The target is an actinomycete protein annotated as a polyketide cyclase / dehydrase and lipid transport protein, possibly a single domain of it. The site is a patch of strands and nearby loops, addressed here by a 117-residue nanobody.

Target sequence: MERPPWVRSVSPPRRVWVQVRRLLRPGVDDYGPRNSAALRVEPEVPGMLHEWIQREEGGWLGMVTVQLVSADEQWSLTVTIPVPAHLIRRRGMTRRDRLRDERRTHG

Starting nanobody: QLQLVESGGGLVQAGGSLRLSCTASGSVAIMGWFRQGPGKEREFVAYILVDTGTTYYADSVKGRFTISRDNAKNTLYLQMNSLKSEDTAVYYCAAPYFRRGELTDVWGKGTRVTVSS

Predicted structure:
Amino acid sequence: MERPPWVRSVSPPRRVWVQVRRLLRPGVDDYGPRNSAALRVEPEVPGMLHEWIQREEGGWLGMVTVQLVSADEQWSLTVTIPVPAHLIRRRGMTRRDRLRDERRTHG
Amino acid sequence: QLQLVESGGGLVQAGGSLRLSCTASGSVAIMGWFRQGPGKEREFVAYILVDTGTTYYADSVKGRFTISRDNAKNTLYLQMNSLKSEDTAVYYCAAPYFRRGELTDVWGKGTRVTVSS
């Protein structure tokens, strides 16, 4: 069975940045005492994009594998999540990203 | 520090089969194979998502190559069937490695596959 046009593979997977703090913003009642053993939500995290899926209303969700880490770094959660396209940026889109990629990809 | 060690390369006649192995020294979320043929840039072959077992293949190897993983041994395999001379390359095991929220590329040293006519 052919893949429907609203599900598109990204092969090979692409390195991206995901704005997880915007994606996972707490509600007004979700604040409490600081807990360093709990999950840290950075403004952006790197991820691997491997699929696009269209929403019912139109628009696209990227399926991105990311790692979120506890504030004390004693545990992590590696998961593939649907991310709205506007919260995804490809790596190498800025001069800083390009320089960082060169330092890391020649190991 | 993550290390990836490949094995299983060698000389094989066209139409033959080989199985490559790659052992990782630590936990990874994604593992895959890339290859670099003579005078060519390194190209994607296949990868697997460790948590779901979902696999992806380059079009040039679909139906001939199978990627798989033994989670207990932390070992990635590439079964290569119906080999062609165009498959001659150094094959690299690779993993995007998440550590402390940062993502780096870790590569093995490679294993050579030569497909003779």
């Amino acid at each position: 069975m052919e893949r429907p046009p609203w599900v598109r593979s990204v092969s090979p997977p692409r390195r991206v940045w995901v704005q997880v703090r915007r994606l996972l913003r707490p509600g007004v009642d979700d604040y409490g005492p600081r807990n360093s053993a709990a999950l840290r939500v950075e403004p952006e995290v790197p991820g691997m994009l491997h699929e696009w899926i269209q929403r019912e209303e139109g628009g696209w969700l990227g399926m991105v594998t990311v790692q979120l880490v506890s504030a004390d770094e004693q545990w992590s959660l590696t998961v593939t999540i649907p991310v709205p396209a506007h919260l995804i940026r490809r790596r190498g889109m800025t001069r800083r990203d390009r320089l960082r990629d060169e330092r890391r990809t020649h190991g | 520090q993550l290390q990836l060690v490949e094995s299983g390369g060698g000389l094989v006649q066209a139409g033959g089969s080989l199985r490559l192995s790659c052992t990782a020294s630590g936990s990874v979320a994604i593992m895959g194979w890339f290859r670099q043929g003579p005078g060519k840039e390194r190209e994607f072959v296949a990868y697997i998502l460790v948590d779901t077992g979902t696999t992806y293949y380059a079009d040039s190897v679909k139906g001939r190559f199978t990627i798989s993983r033994d989670n207990a041994k932390n070992t990635l395999y590439l079964q290569m069937n119906s080999l062609k001379s165009e498959d001659t390359a150094v094959y690299y095991c690779a993993a995007p490695y998440f550590r402390r929220g940062e993502l780096t590329d870790v590569w093995g040293k490679g294993t050579r596959v030569t497909v003779s006519s």

All structures, and the direction of every change in binding, are computational predictions that no measurement has confirmed. Numbering is sequential rather than by an antibody scheme.

At the start, the binder's third loop, CDR3, covers target Pro46 to Met48 and Thr65 to Gln67, while its framework meets target Pro12, Pro13 and His50. Each design mutates the best design so far, and only favorable changes carry forward.

## Design 1: Gly101Asp

Binder Gly101, in CDR3, only grazes target Pro46, Gln67 and Val69. Replacing it with aspartate is computed to be unfavorable. The new side chain makes only faint contact with target Trp17, and binder Arg100 ends up near the like-charged target Arg40. The loop may need glycine's flexibility to sit well.

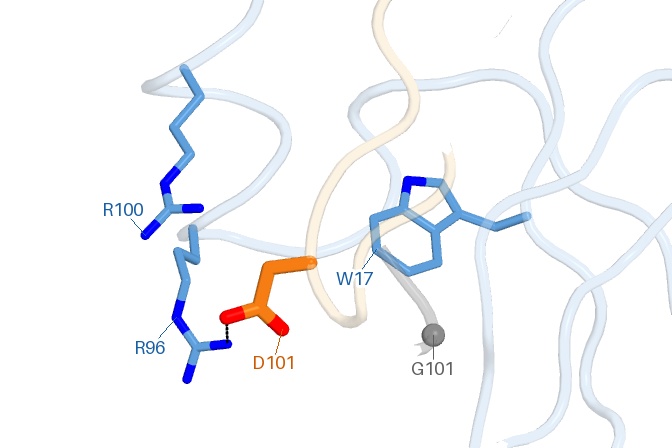
Gly101Asp, with the old binder laid onto the new pose, shows the old side chain in gray, the new in orange, and target Trp17, Arg96 and Arg100 in blue. Only one of the repeated predictions is pictured each time, with dashes for its possible hydrogen bonds; only those that persist from model to model count as bonds in the text.

## Design 2: Pro96Asp

Binder Pro96, early in CDR3, rests against target Met48. Aspartate here is disfavored by the calculation. It forms a salt bridge with target Arg15, and binder Phe98 reaches target Pro46, but the proline's packing is gone and binder Ile30 leaves target Thr65. The charge pair probably does not repay the lost nonpolar contact.

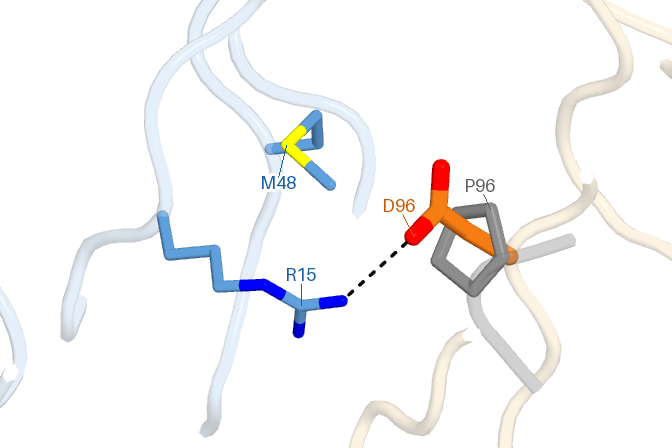
Pro96Asp beside target Arg15 and Met48.

## Design 3: Thr54Arg

Binder Thr54, in CDR2, has no lasting contact with the target. Arginine is computed to be favorable and is carried forward. It lies against target Glu51 and forms a salt bridge, which apparently outweighs the nearby positive charge of target Arg3. Binder Thr55 also gains a backbone hydrogen bond to that arginine, and binder Tyr47 meets target Pro12.

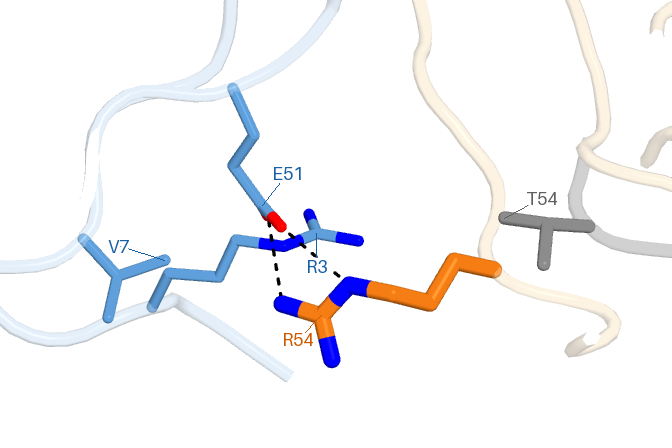
Thr54Arg with target Arg3, Val7 and Glu51.

## Design 4: Glu102Asp

This mutation shortens binder Glu102, a CDR3 residue that brushes target Pro46. The change is disfavored by the calculation. Asp102 pairs with target Arg91 and binder Tyr56 gains packing against target His50, while binder Phe98 loses target Gly47. These mixed changes do not clearly explain the result.

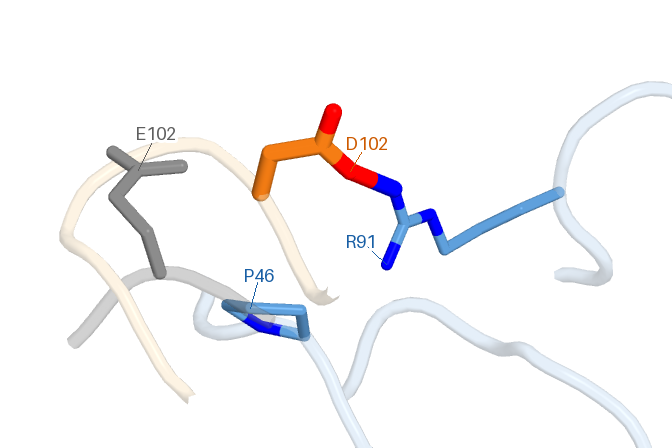
Glu102Asp with target Pro46 and Arg91.

## Design 5: Leu49Val + Arg99Asn

Binder Leu49, in CDR2, lies against target His50, while Arg99 in CDR3 hardly reaches target Gln67. The pair of mutations is favored by the calculation, and both join Thr54Arg in the best design so far.

Each new residue keeps its predecessor's contact. The gains lie elsewhere: binder Asp51 hydrogen-bonds to the backbone and side chain of target Thr80, and binder Thr52 settles against it. The smaller valine may let CDR2 approach more closely, but neither mutation is tested alone.

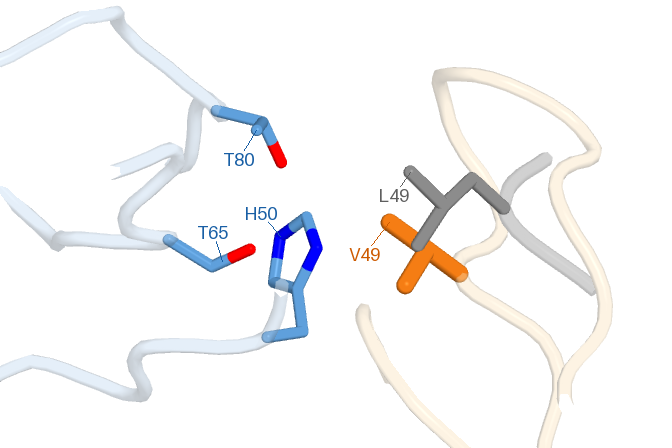
Leu49Val among target His50, Thr65 and Thr80.

## Design 6: Arg54Glu + Tyr56Lys

Binder Arg54 pairs with target Glu51. Binder Tyr56, just past CDR2, contacts target Arg3 and Ser9 and hydrogen-bonds to His50 and Glu51. Changing both is computed to be strongly unfavorable, and no reliable pose emerges. Glutamate would plausibly repel target Glu51, while lysine gives up the aromatic ring and brings a positive charge toward target Arg3. Either could be responsible.

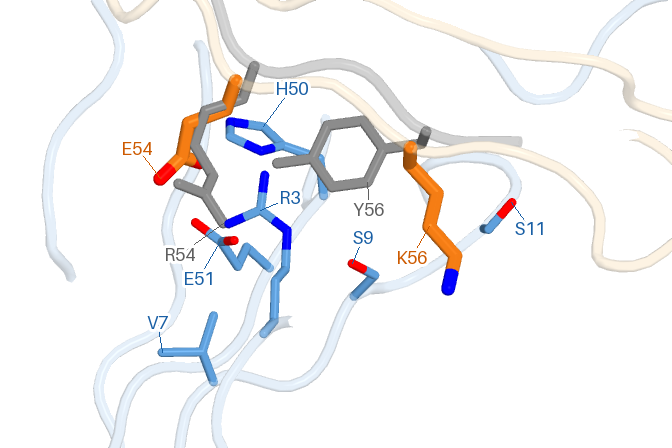
Arg54Glu + Tyr56Lys with target Arg3, Ser9, His50 and Glu51.

## Design 7: Ala29Leu + Tyr47Met

Binder Ala29, in CDR1, skims target Thr65 and Thr78. Framework Tyr47 lies across target Ser11, Pro12, Pro13 and His50, and hydrogen-bonds to the backbone of Val10 and His50. This design is heavily disfavored by the calculation.

Leu29 packs against target Thr65, Thr78 and Val79, but Met47 retains only Pro13. Losing the tyrosine's ring and hydroxyl is a likely cost, although the leucine may contribute too.

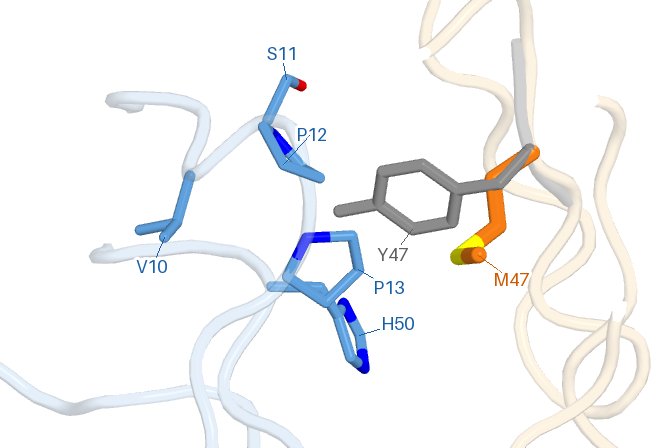
Tyr47Met with target Val10, Ser11, Pro12, Pro13 and His50.

## Design 8: Arg54Leu + Asp105Ile

Binder Arg54 forms a salt bridge with target Glu51, and Asp105, late in CDR3, forms another with target Arg15. Making both hydrophobic is computed to be highly unfavorable, and the binder cannot be placed with confidence. Neither replacement can pair with a charge, which may explain the loss, though their separate effects are unknown.

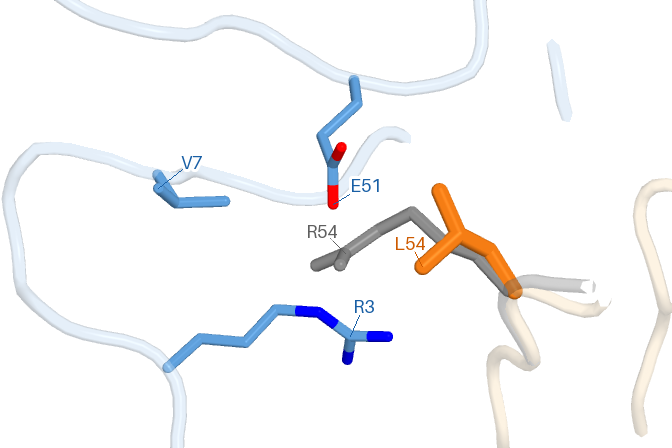
Arg54Leu, laid onto the earlier design's pose, with target Arg3, Val7 and Glu51.

## Design 9: Asp51Asn + Asp105Tyr

Binder Asp51, in CDR2, holds the backbone and side chain of target Thr80, while binder Asp105 pairs with target Arg15. The combination is disfavored by the calculation.

Asn51 keeps only the side-chain hydrogen bond, and Tyr105 just grazes target Pro13 and Met48. Binder Thr52 and Phe98 lose packing, although binder Glu102 gains a salt bridge to target Arg91. A looser hold on target Thr80 may matter, but this design alone cannot separate the mutations.

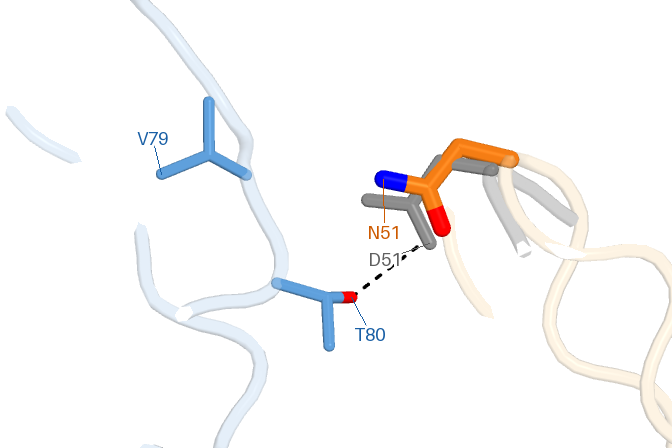
Asp51Asn next to target Val79 and Thr80.

## Design 10: Val49Pro

Binder Val49 sits against target His50 near the start of CDR2. Proline here is computed to be strongly unfavorable and yields no dependable pose. Unlike leucine or valine, proline lacks a backbone amide hydrogen and restricts the backbone's angles, so it may distort the loop.

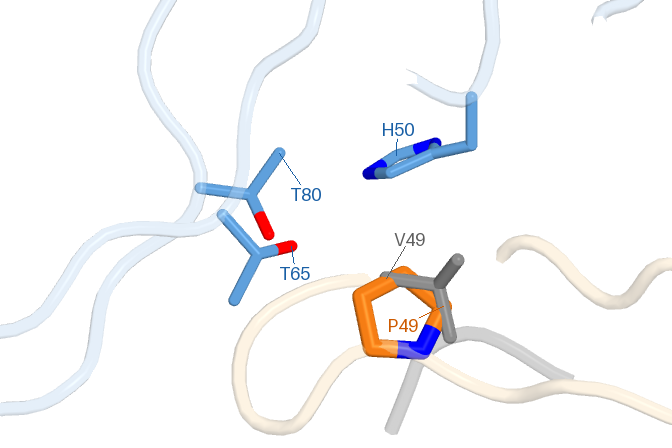
Val49Pro with target His50, Thr65 and Thr80.

## Design 11: Phe98Val

In CDR3, binder Phe98 spreads over target Gly47, Thr65, Val66, Gln67 and Thr78. Valine is disfavored by the calculation by a wide margin, and the binder's position becomes uncertain. A short, branched side chain probably cannot span the strands as the flat ring does.

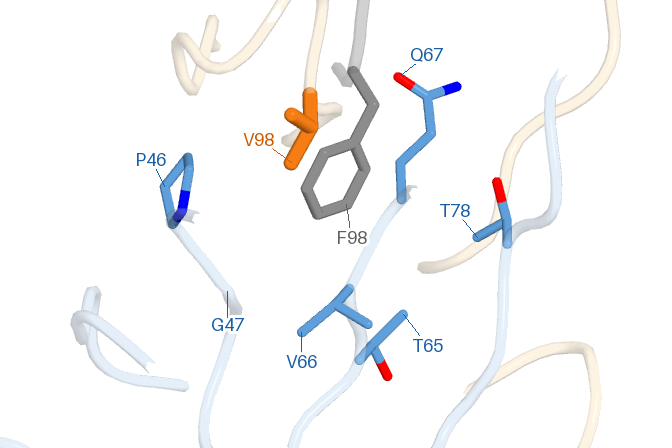
Phe98Val with target Gly47, Thr65, Val66, Gln67 and Thr78.

## Design 12: Ala29Leu + Pro96Met

Binder Ala29 lightly contacts target Thr65 and Thr78, and binder Pro96 leans on target Met48. Enlarging both is computed to be highly unfavorable.

Leu29 packs against both threonines and Met96 keeps the Met48 contact, but binder Phe98 loses target Gly47, Thr65 and Thr78. Leucine may compete with that ring for the same surface. Both designs containing Ala29Leu fare badly, though neither isolates it.

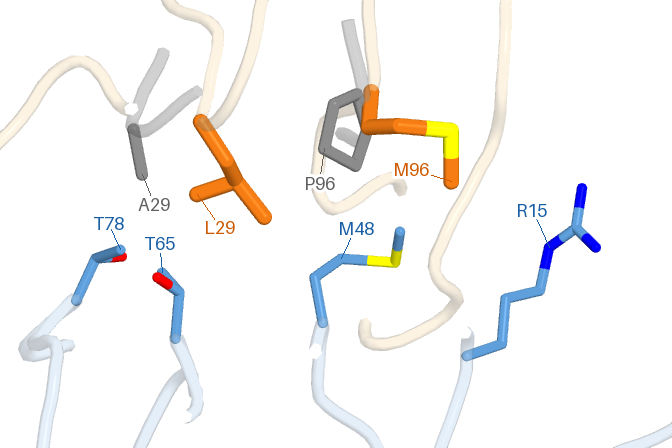
Ala29Leu + Pro96Met with target Arg15, Met48, Thr65 and Thr78.

## Design 13: Asp105Thr

Binder Asp105, the salt-bridge partner of target Arg15, becomes threonine. This single mutation is strongly disfavored by the calculation, and no trustworthy pose results. Threonine presumably gives up the charge pair without supplying a useful contact in its place.

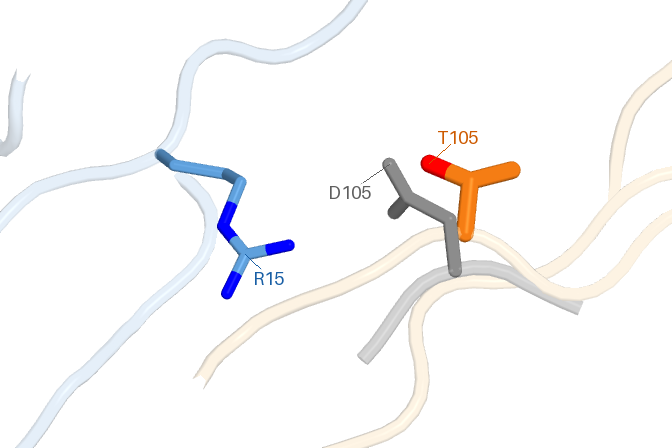
Asp105Thr, laid onto the earlier design's pose, beside target Arg15.

## Design 14: Thr52Val + Phe98Tyr

Binder Thr52, in CDR2, touches target Thr80, and binder Phe98 covers target Gly47, Thr65 to Gln67 and Thr78. Together, these two conservative mutations are computed to be strongly unfavorable.

Val52 keeps the Thr80 contact. Tyr98 hydrogen-bonds to the backbone of target Thr65 but no longer packs against that residue or Gly47. Accommodating the hydroxyl may shift the ring, although a cost from the valine cannot be excluded.

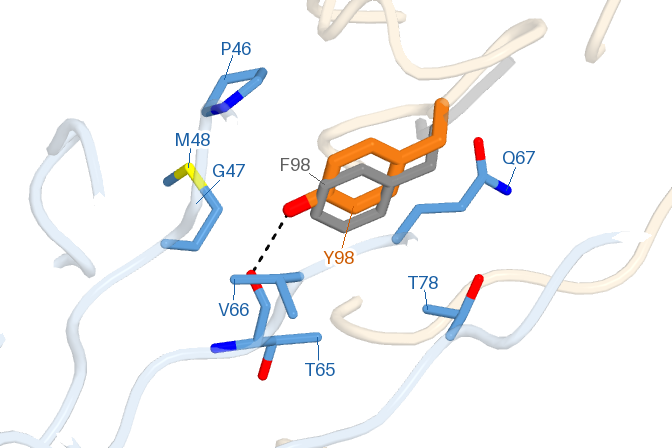
Phe98Tyr among target Gly47, Thr65, Val66, Gln67 and Thr78.

## Design 15: Asp105Tyr

Binder Asp105, paired with target Arg15, now becomes tyrosine with no accompanying mutation. The change is computed to be roughly neutral and is not kept.

Tyr105 lies against target Met48, and binder Tyr56 gains packing with target His50. The new packing seems to offset the lost salt bridge, as threonine apparently cannot. This also points to Asp51Asn as the likelier liability in design 9.

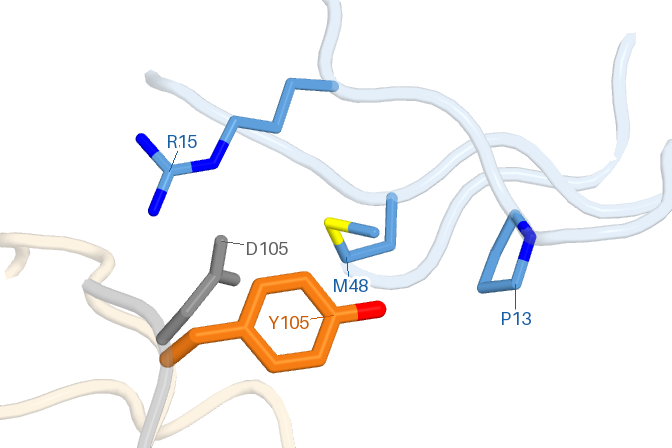
Asp105Tyr with target Pro13, Arg15 and Met48.

## Design 16: Thr52Ile + Pro96Trp

Binder Thr52 rests on target Thr80, and binder Pro96 on target Met48. Larger hydrophobic residues at both positions are favored by the calculation, and the pair is kept.

Ile52 stays on Thr80, while Trp96 spans target Met48 and Pro13. Binder Ile30 also reaches Pro13 and binder Tyr56 packs against target His50, though binder Phe98 loses target Gly47. Broader nonpolar coverage is a plausible reason, but the gain belongs to the pair.

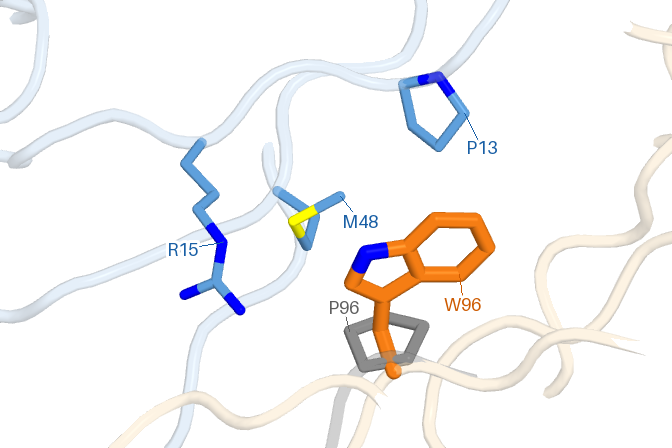
Pro96Trp with target Pro13, Arg15 and Met48.

## The resulting binder

Design 16 is the best overall, carrying Leu49Val + Thr52Ile + Thr54Arg + Pro96Trp + Arg99Asn. It is computed to be far more favorable than the starting nanobody, and its interface is predicted with confidence.

Final sequence: QLQLVESGGGLVQAGGSLRLSCTASGSVAIMGWFRQGPGKEREFVAYIVVDIGRTYYADSVKGRFTISRDNAKNTLYLQMNSLKSEDTAVYYCAAWYFNRGELTDVWGKGTRVTVSS

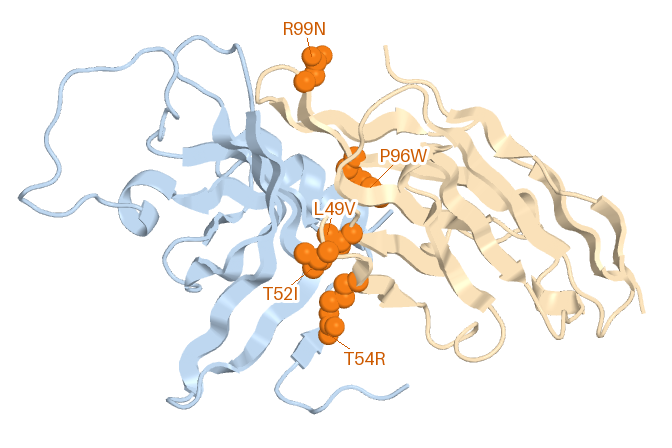
The final complex, with the target in pale blue, the binder in pale orange and the side chains that differ from the start as orange spheres.

## What the target wants

The predictions favor aromatic side chains across the site: binder Tyr47 on target Val10 to Pro13 and His50, binder Tyr56 on target His50 and Glu51, and binder Phe98 on the strands around target Thr65. Binder Trp96, favored together with Ile52, joins Ile30 and Leu103 in covering target Met48.

They also favor matched polar partners: arginine at binder position 54 for target Glu51, and probably aspartate at 51 for target Thr80. Position 105 takes either aspartate for target Arg15 or tyrosine for target Met48. Position 49 suits an aliphatic residue such as valine against target His50.

The predictions argue against proline at binder position 49, valine at 98, threonine at 105, and aspartate at 96, 101 or 102. Leucine at 29, tyrosine at 98 and replacements of Tyr47, Arg54 or Tyr56 also look risky, though that evidence comes from paired mutations.